# A nanobody against a DUF1637 domain-containing protein

The nanobody covered a patch of strands and loops on a DUF1637 domain-containing protein from Carnobacteriaceae. This surface included a strand bearing two glutamates, a histidine and a leucine, next to loops rich in small and polar residues. Nothing was tested at the bench; all structures and binding effects are computed predictions.

Target sequence: MGNIANQAGVCFSFDTFKTVKKVLAKSEKIDRHNHIGHQIVFVIVKGSVTVLLDGQEEHLLTPGTVLTFNGEHTIEAEANEHSEIFVTLIKE

Starting nanobody: QVQLVESGGGSVQAGGSLRLSCAASGRTSDIYLIAWFRQAPGKERENVAVINLGNGNTYYAESVKGRFTISRDNAKNTVYLQMNSLKPEDTAVYYCAAYTQYVSSSGKPKYKKYWGQGTQVTVSS

Folding the sequences together gives this model.
């Protein structure tokens, strides 16, 4: 059976992974943090988001872009305009 | 090292058109994405348009969709922003940014961003 989620917040939470939808207003920030023990998959579906990994490696994400990184690294982000993203944390 | 030079800015009346150019030099083969940003006085810099040089995909901010078109000429290492149906609210300094990736001898990718100096666009009513 398939499961569908479209609201902001926790979409799915399983033993092996968790998916969260975030809806960000223009200029809204995601503060620097990490997720030790996970591989992170960051998908943007609307808007434009600037991501900074380990405070230095910058990526500009637009719809259709997927970013993955090991959760030992920190991430912070800022929405350049209203943006909608999915973040999946895959347990290692 | 990558250098970016914007050109094509100027003054036009509302409803007019301008074409901005972003000419890249240096290690241009490392560039995978070019973006246009703009900054109006007293406002935060905002993303306007993006082109992915690897696959040609483009993105536009909602405020410019249908009016602006980003394109490239790989032979000249130049990206263009065609701005049609200009409005007074499009008045800003326009910047191009290049996002680069290169693989060092260790096999690990390194990423760096470069900015141009900006070009002024002024749209009068």
């Amino acid at each position: 059976m398939g499961n569908i989620a479209n609201q902001a917040g926790v979409c799915f939470s399983f033993d092996t992974f968790k998916t969260v939808k975030k809806v960000l207003a223009k200029s809204e920030k995601i503060d620097r943090h990490n997720h030790i023990g996970h591989q992170i998959v960051f998908v943007i579906v609307k808007g434009s988001v600037t991501v900074l990994l380990d405070g230095q490696e910058e990526h500009l994400l637009t719809p259709g872009t997927v970013l993955t990184f090991n959760g030992e690294h920190t991430i912070e982000a800022e929405a350049n305009e209203h943006s909608e993203i999915f973040v999946t944390l895959i347990k290692e | 090292q990558v250098q970016l030079v914007e050109s094509g800015g100027g003054s036009v009346q509302a409803g007019g058109s301008l074409r901005l150019s972003c000419a890249a030099s240096g290690r241009t083969s490392d560039i995978y994405l070019i973006a246009w940003f703009r900054q109006a006085p007293g406002k935060e810099r905002e993303n306007v348009a993006v082109i992915n040089l690897g696959n040609g995909n483009t993105y536009y901010a909602e405020s410019v969709k249908g009016r602006f078109t980003i394109s490239r000429d790989n032979a000249k290492n130049t990206v263009y922003l065609q701005m049609n149906s200009l409005k007074p609210e499009d008045t800003a300094v326009y910047y191009c940014a290049a996002y680069t990736q290169y693989v060092s001898s260790s096999g690990k990718p390194k990423y760096k961003k470069y900015w141009g100096q900006g070009t002024q666009v002024t749209v009068s009513s």

Numbering runs sequentially along each chain, without an antibody scheme. Edits always refer to the nanobody, and the starting design served as the first lead.

## The loop patch and the neighboring strand

The first variant combined L to F at position 33 (CDR1), Y to D at 59 (CDR2), and Y to M at 99 and Y to H at 111 (both CDR3). It was predicted to bind more weakly, and its placement was uncertain. Y59 had rested against target G47, S48, T62 and P63, hydrogen bonding to the G47 backbone and E81. Aspartate would cover less surface and might repel E81, though any of the four edits could have contributed.

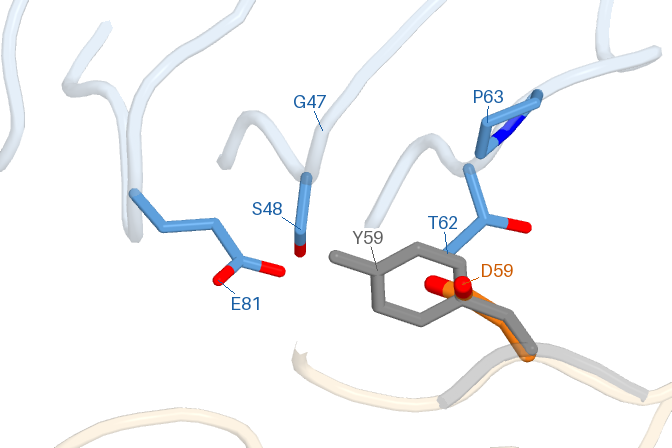
Y to D at position 59, overlaid on the earlier pose beside target G47, S48, T62, P63 and E81, with the old side chain gray, the new one orange and target residues blue. Here and below, any dashes link polar atoms that lie close in one sampled model; the text goes by what most predictions agree on, which may be fewer bonds.

Y to W at position 59, alone, was predicted to improve binding. Tryptophan kept the packing and the hydrogen bond to target G47, and lay against E81 instead of hydrogen bonding to it. The backbone of nanobody E62 gained a hydrogen bond to target E81. The broader ring probably covered this patch better, and the variant became the current lead.

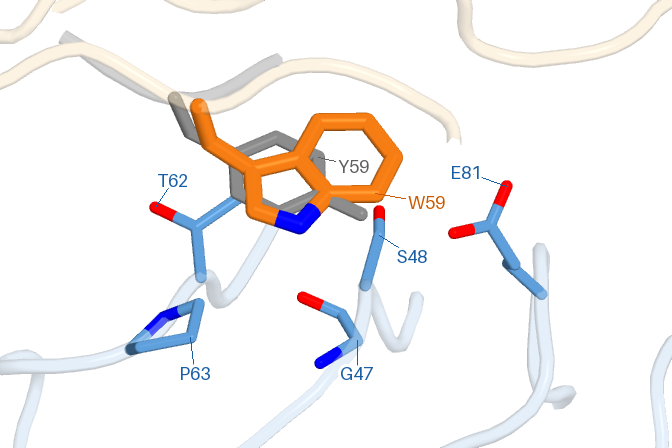
Y to W at position 59, with target G47, S48, T62, P63 and E81.

Next came L to Q at position 33 with T to I at 58 (CDR2), a pair computed to be strongly favorable. Leucine had only grazed target L60, whereas glutamine's amide hydrogen bonded to its backbone. Nanobody F37 and V50 also gained packing against L60. Position 58 made no lasting contact before or after, so glutamine seemed the likelier cause, though it was not isolated. Both edits joined the current lead.

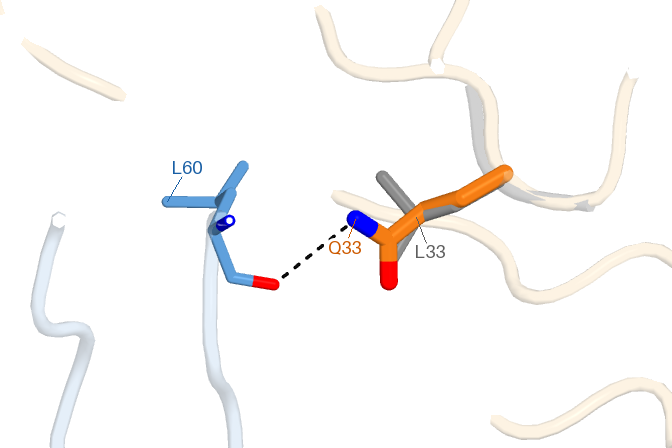
L to Q at position 33, with target L60.

## The strand from target E57 to T62

Q to N at position 33, V to T at 50 (CDR2), Y to A at 111 and K to I at 113 (CDR3) were together predicted to destabilize the complex greatly. No reliable pose emerged. Shorter asparagine might not reach the target L60 backbone, and threonine added polarity where valine met L60 and T62. Alanine removed the ring lying against target E57 and H59, while isoleucine could not keep the salt bridge to E58.

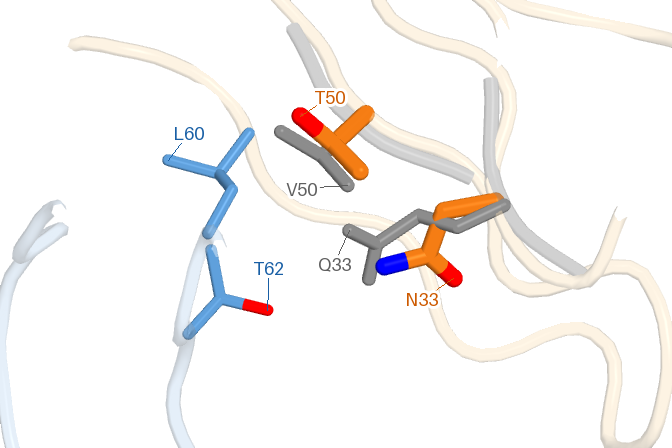
V to T at position 50 and Q to N at 33, overlaid on the earlier pose with target L60 and T62.

Much weaker binding was predicted for Y to E at position 32 and A to S at 35 (both CDR1), combined with Y to W at 99 and Y to E at 111. The model could not place this variant confidently. Y32 and A35 had only brushed target H59 and L60, respectively. The new glutamates may have been repelled by the acidic strand, and tryptophan may have crowded L60.

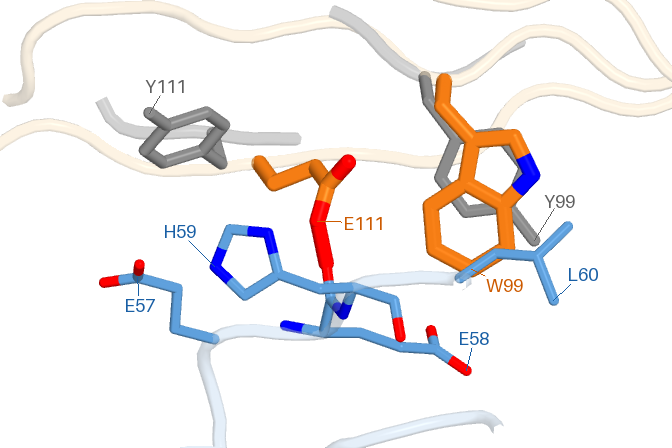
Y to E at position 111 and Y to W at 99, with target E57, E58, H59 and L60.

## The aromatic contacts

W to Y at position 59, with the CDR3 edits V to L at 103, S to D at 104 and P to I at 109, was predicted to impair binding severely. Tyrosine hydrogen bonded to target E81 but lost the bond to the G47 backbone. That loss may have mattered, although the CDR3 edits, which had no persistent contacts, could have acted through loop shape.

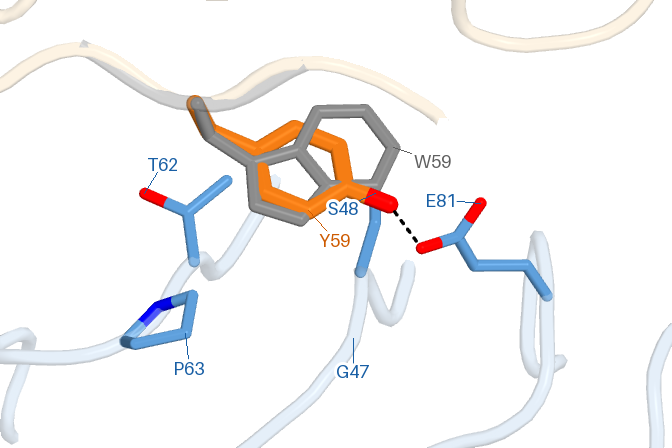
W to Y at position 59, with target G47, S48, T62, P63 and E81.

Changing Y to F at both positions 99 and 111 was computed to be unfavorable. F99 still touched target L60, and F111 still lay against E57 and H59, so the contacts did not explain the result. One or both hydroxyls may have suited this polar surface.

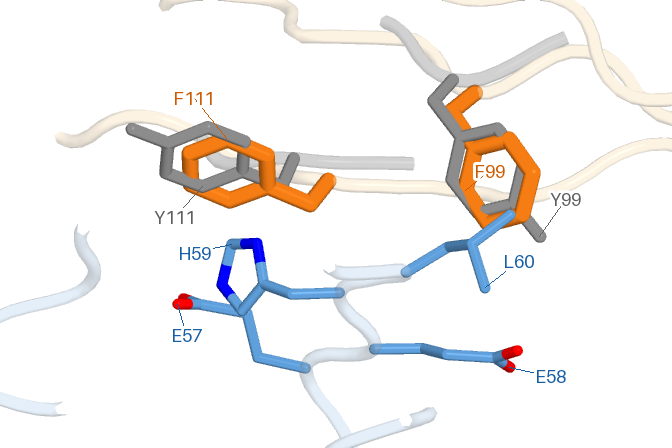
Y to F at positions 111 and 99, with target E57, E58, H59 and L60.

With W to L at position 59 as its only edit, the next variant was predicted to bind far more weakly. Its pose was unresolved. Leucine is hydrophobic but lacks both the flat face and the hydrogen bond donor that tryptophan offered the target's loop patch.

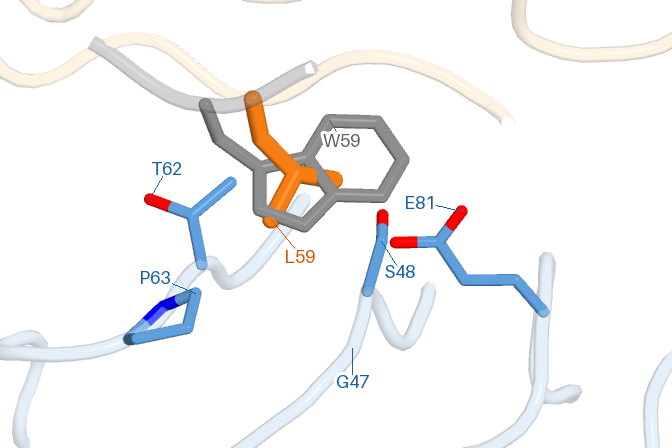
W to L at position 59, with target G47, S48, T62, P63 and E81.

W to A at position 59 was likewise predicted to destabilize the complex greatly. No dependable pose was found. A methyl group presumably left most of the patch uncovered, supporting the need for a large ring here.

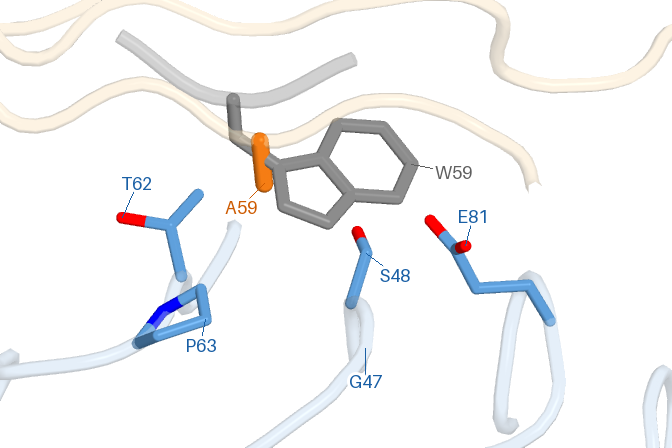
W to A at position 59, with target G47, S48, T62, P63 and E81.

Another variant carried W to Y at position 59, Y to V at 99, Y to N at 111 and K to Y at 113. The set was computed to be highly unfavorable and gave no clear placement. It shrank the side chains at three aromatic contacts and removed the charge paired with target E58, so no single cause could be assigned.

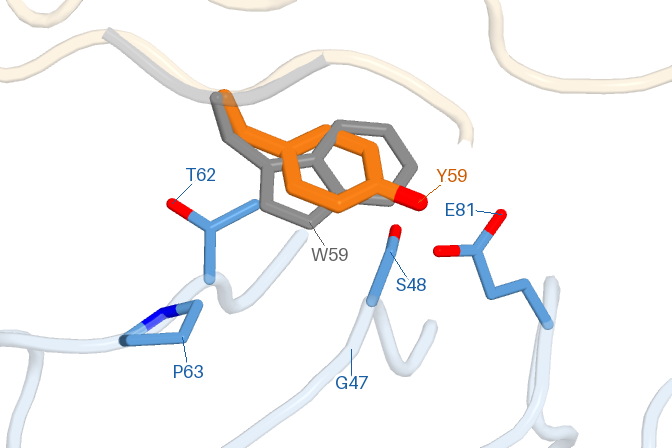
W to Y at position 59, overlaid on the earlier pose with target G47, S48, T62, P63 and E81.

## Around target E58 and L60

Y to H at position 32, Q to K at 33, Y to D at 111 and K to I at 113 were predicted to impair binding sharply. The pose was uncertain. Aspartate near target E57 and a lost partner for E58 plausibly worsened the charge match, while lysine might not reproduce glutamine's backbone bond.

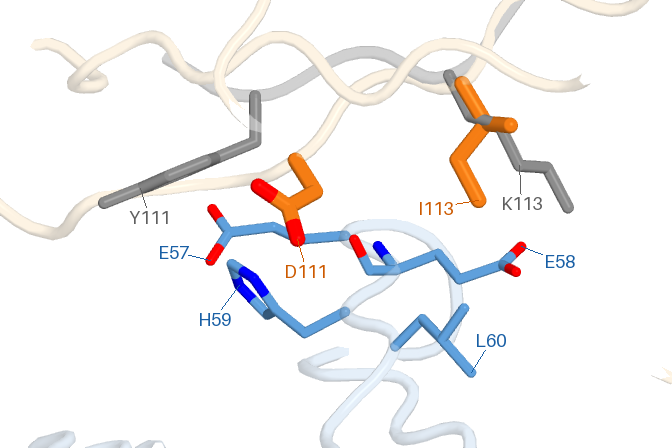
Y to D at position 111 and K to I at 113, overlaid on the earlier pose with target E57, E58, H59 and L60.

Pairing V to I at position 50 with Y to L at 99 gave a variant predicted to bind much more weakly. It had no convincing pose. Both original residues touched target L60 and both replacements were hydrophobic, suggesting that shape mattered as well as hydrophobicity.

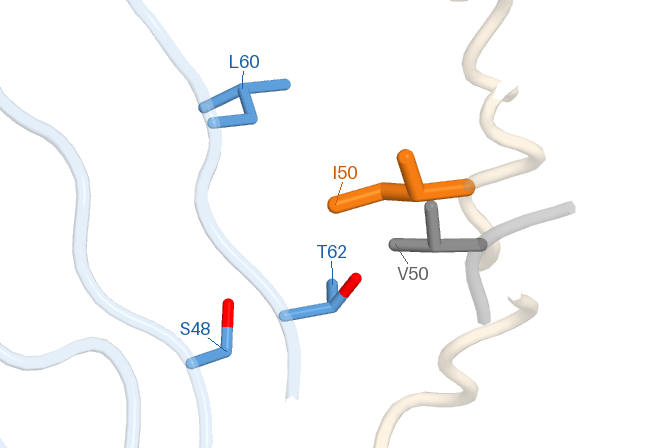
V to I at position 50, with target S48, L60 and T62.

Y to L at position 32 with K to Y at 113 was computed to be strongly unfavorable. Placement was again unreliable. Y32 had made little contact, so losing the salt bridge to target E58 was the more obvious, though unproven, explanation.

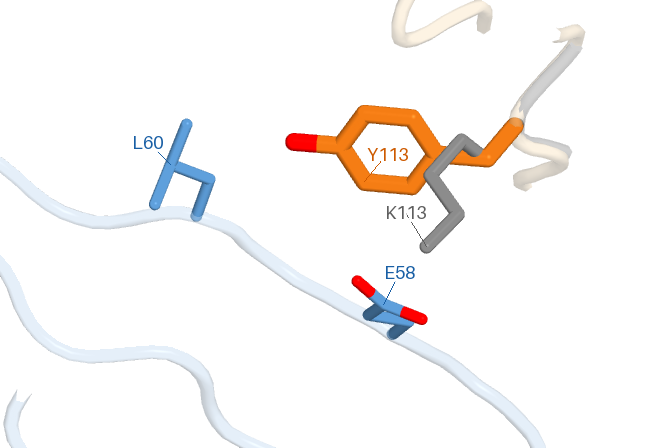
K to Y at position 113, overlaid on the earlier pose with target E58 and L60.

The combination of Q to P at position 33, W to Y at 59, Q to E at 101 (CDR3) and K to R at 113 was predicted to destabilize the complex markedly. No pose could be trusted. Arginine preserved the charge, but proline lacked glutamine's side-chain amide and could have distorted CDR1, while tyrosine gave up the larger ring.

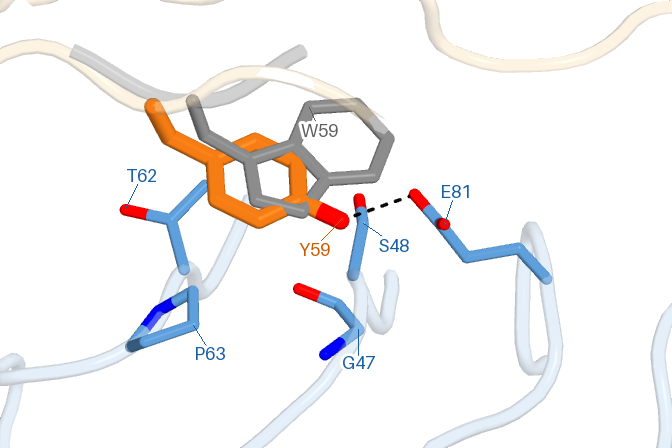
W to Y at position 59, with target G47, S48, T62, P63 and E81.

On its own, Q to D at position 33 was predicted to impair binding heavily. The variant could not be placed with confidence. Aspartate is shorter than glutamine, normally cannot donate a hydrogen bond, and would bring negative charge toward the acidic strand around target L60.

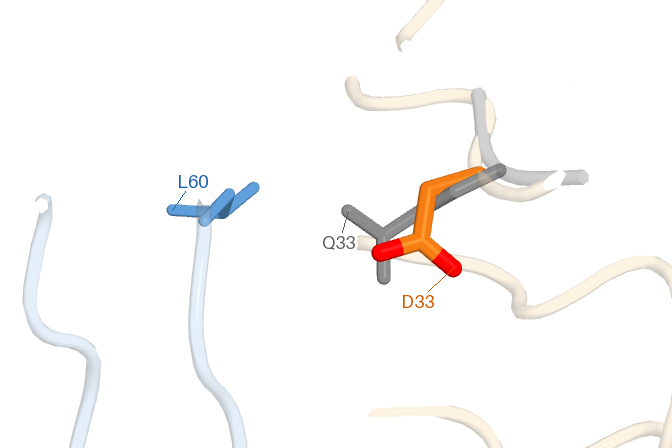
Q to D at position 33, with target L60.

## The CDR2 and CDR3 loops

G to D at position 56 (CDR2), W to Y at 59, P to I at 109 and K to R at 113 yielded a variant predicted to bind more weakly. Positions 56 and 109 stayed clear of steady contact. R113 kept the salt bridge to target E58 but not the packing, and Y59 lacked the bond to target G47. Q33 gained packing on target L60, and Y99 gained packing and a hydrogen bond with E58, apparently without offsetting the losses.

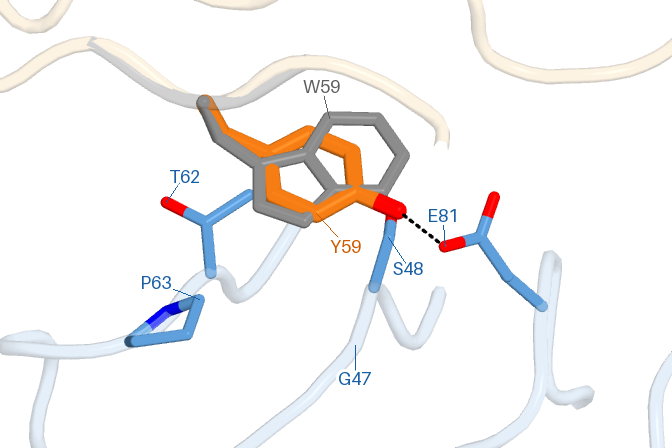
W to Y at position 59, with target G47, S48, T62, P63 and E81.

Four CDR3 edits, Q to R at position 101, Y to W at 102, S to D at 104 and K to R at 113, were together predicted to stabilize the complex. Arginine at 113 retained lysine's packing and salt bridge with target E58, and the other positions made no sustained contact. The contacts therefore did not explain the gain, and no edit could be credited alone. All four entered the current lead.

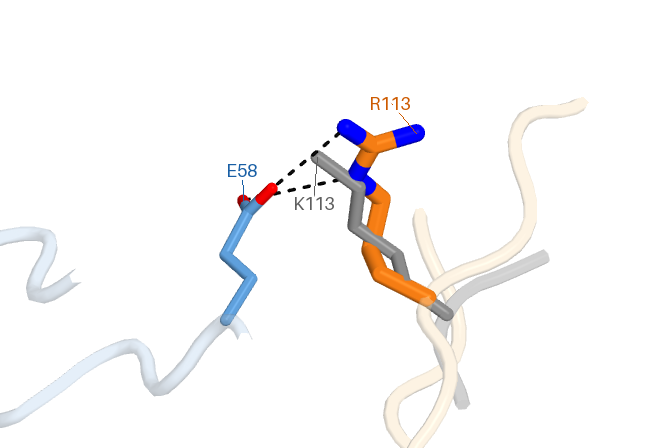
K to R at position 113, with target E58.

## The interface as a whole

That last variant was the best overall. It carried Q33, I58, W59, R101, W102, D104 and R113, had a confidently modelled interface, and was predicted to bind far more tightly than the starting design.

Final nanobody: QVQLVESGGGSVQAGGSLRLSCAASGRTSDIYQIAWFRQAPGKERENVAVINLGNGNIWYAESVKGRFTISRDNAKNTVYLQMNSLKPEDTAVYYCAAYTRWVDSSGKPKYKRYWGQGTQVTVSS

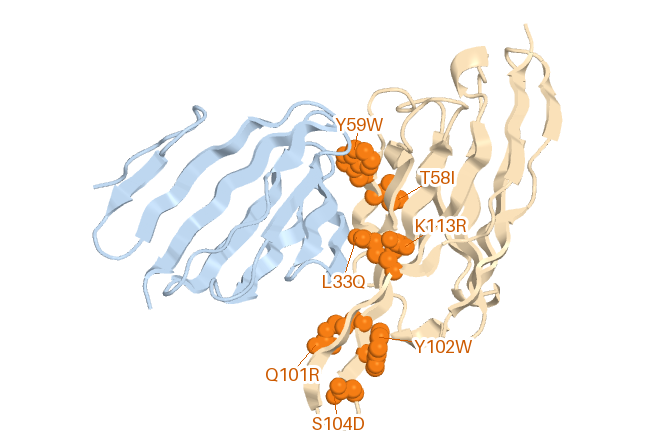
The final complex, with the target pale blue, the nanobody pale orange and side chains that differ from the start as orange spheres.

The predictions favored tryptophan at position 59, covering the target's loop patch and hydrogen bonding to the G47 backbone, and glutamine at 33, reaching the backbone of target L60. Single edits supported both choices. Evidence from combined edits favored keeping V50 and Y99 against target L60, Y111 against E57 and H59, and a positive side chain at 113 for E58.

The framework contributed contacts that were never varied: F37 with target L60, E44 with S27, E46 with K26, N47 with S48, L60 and N80, and E62 with E81. Nanobody E44 and E62 also sat near like charges, target E78 and E81 respectively.

The predictions argued against smaller side chains at 59 and aspartate at 33. Less directly, they disfavored acidic residues at 111, an uncharged residue at 113, and reshaping the hydrophobic contacts around target L60.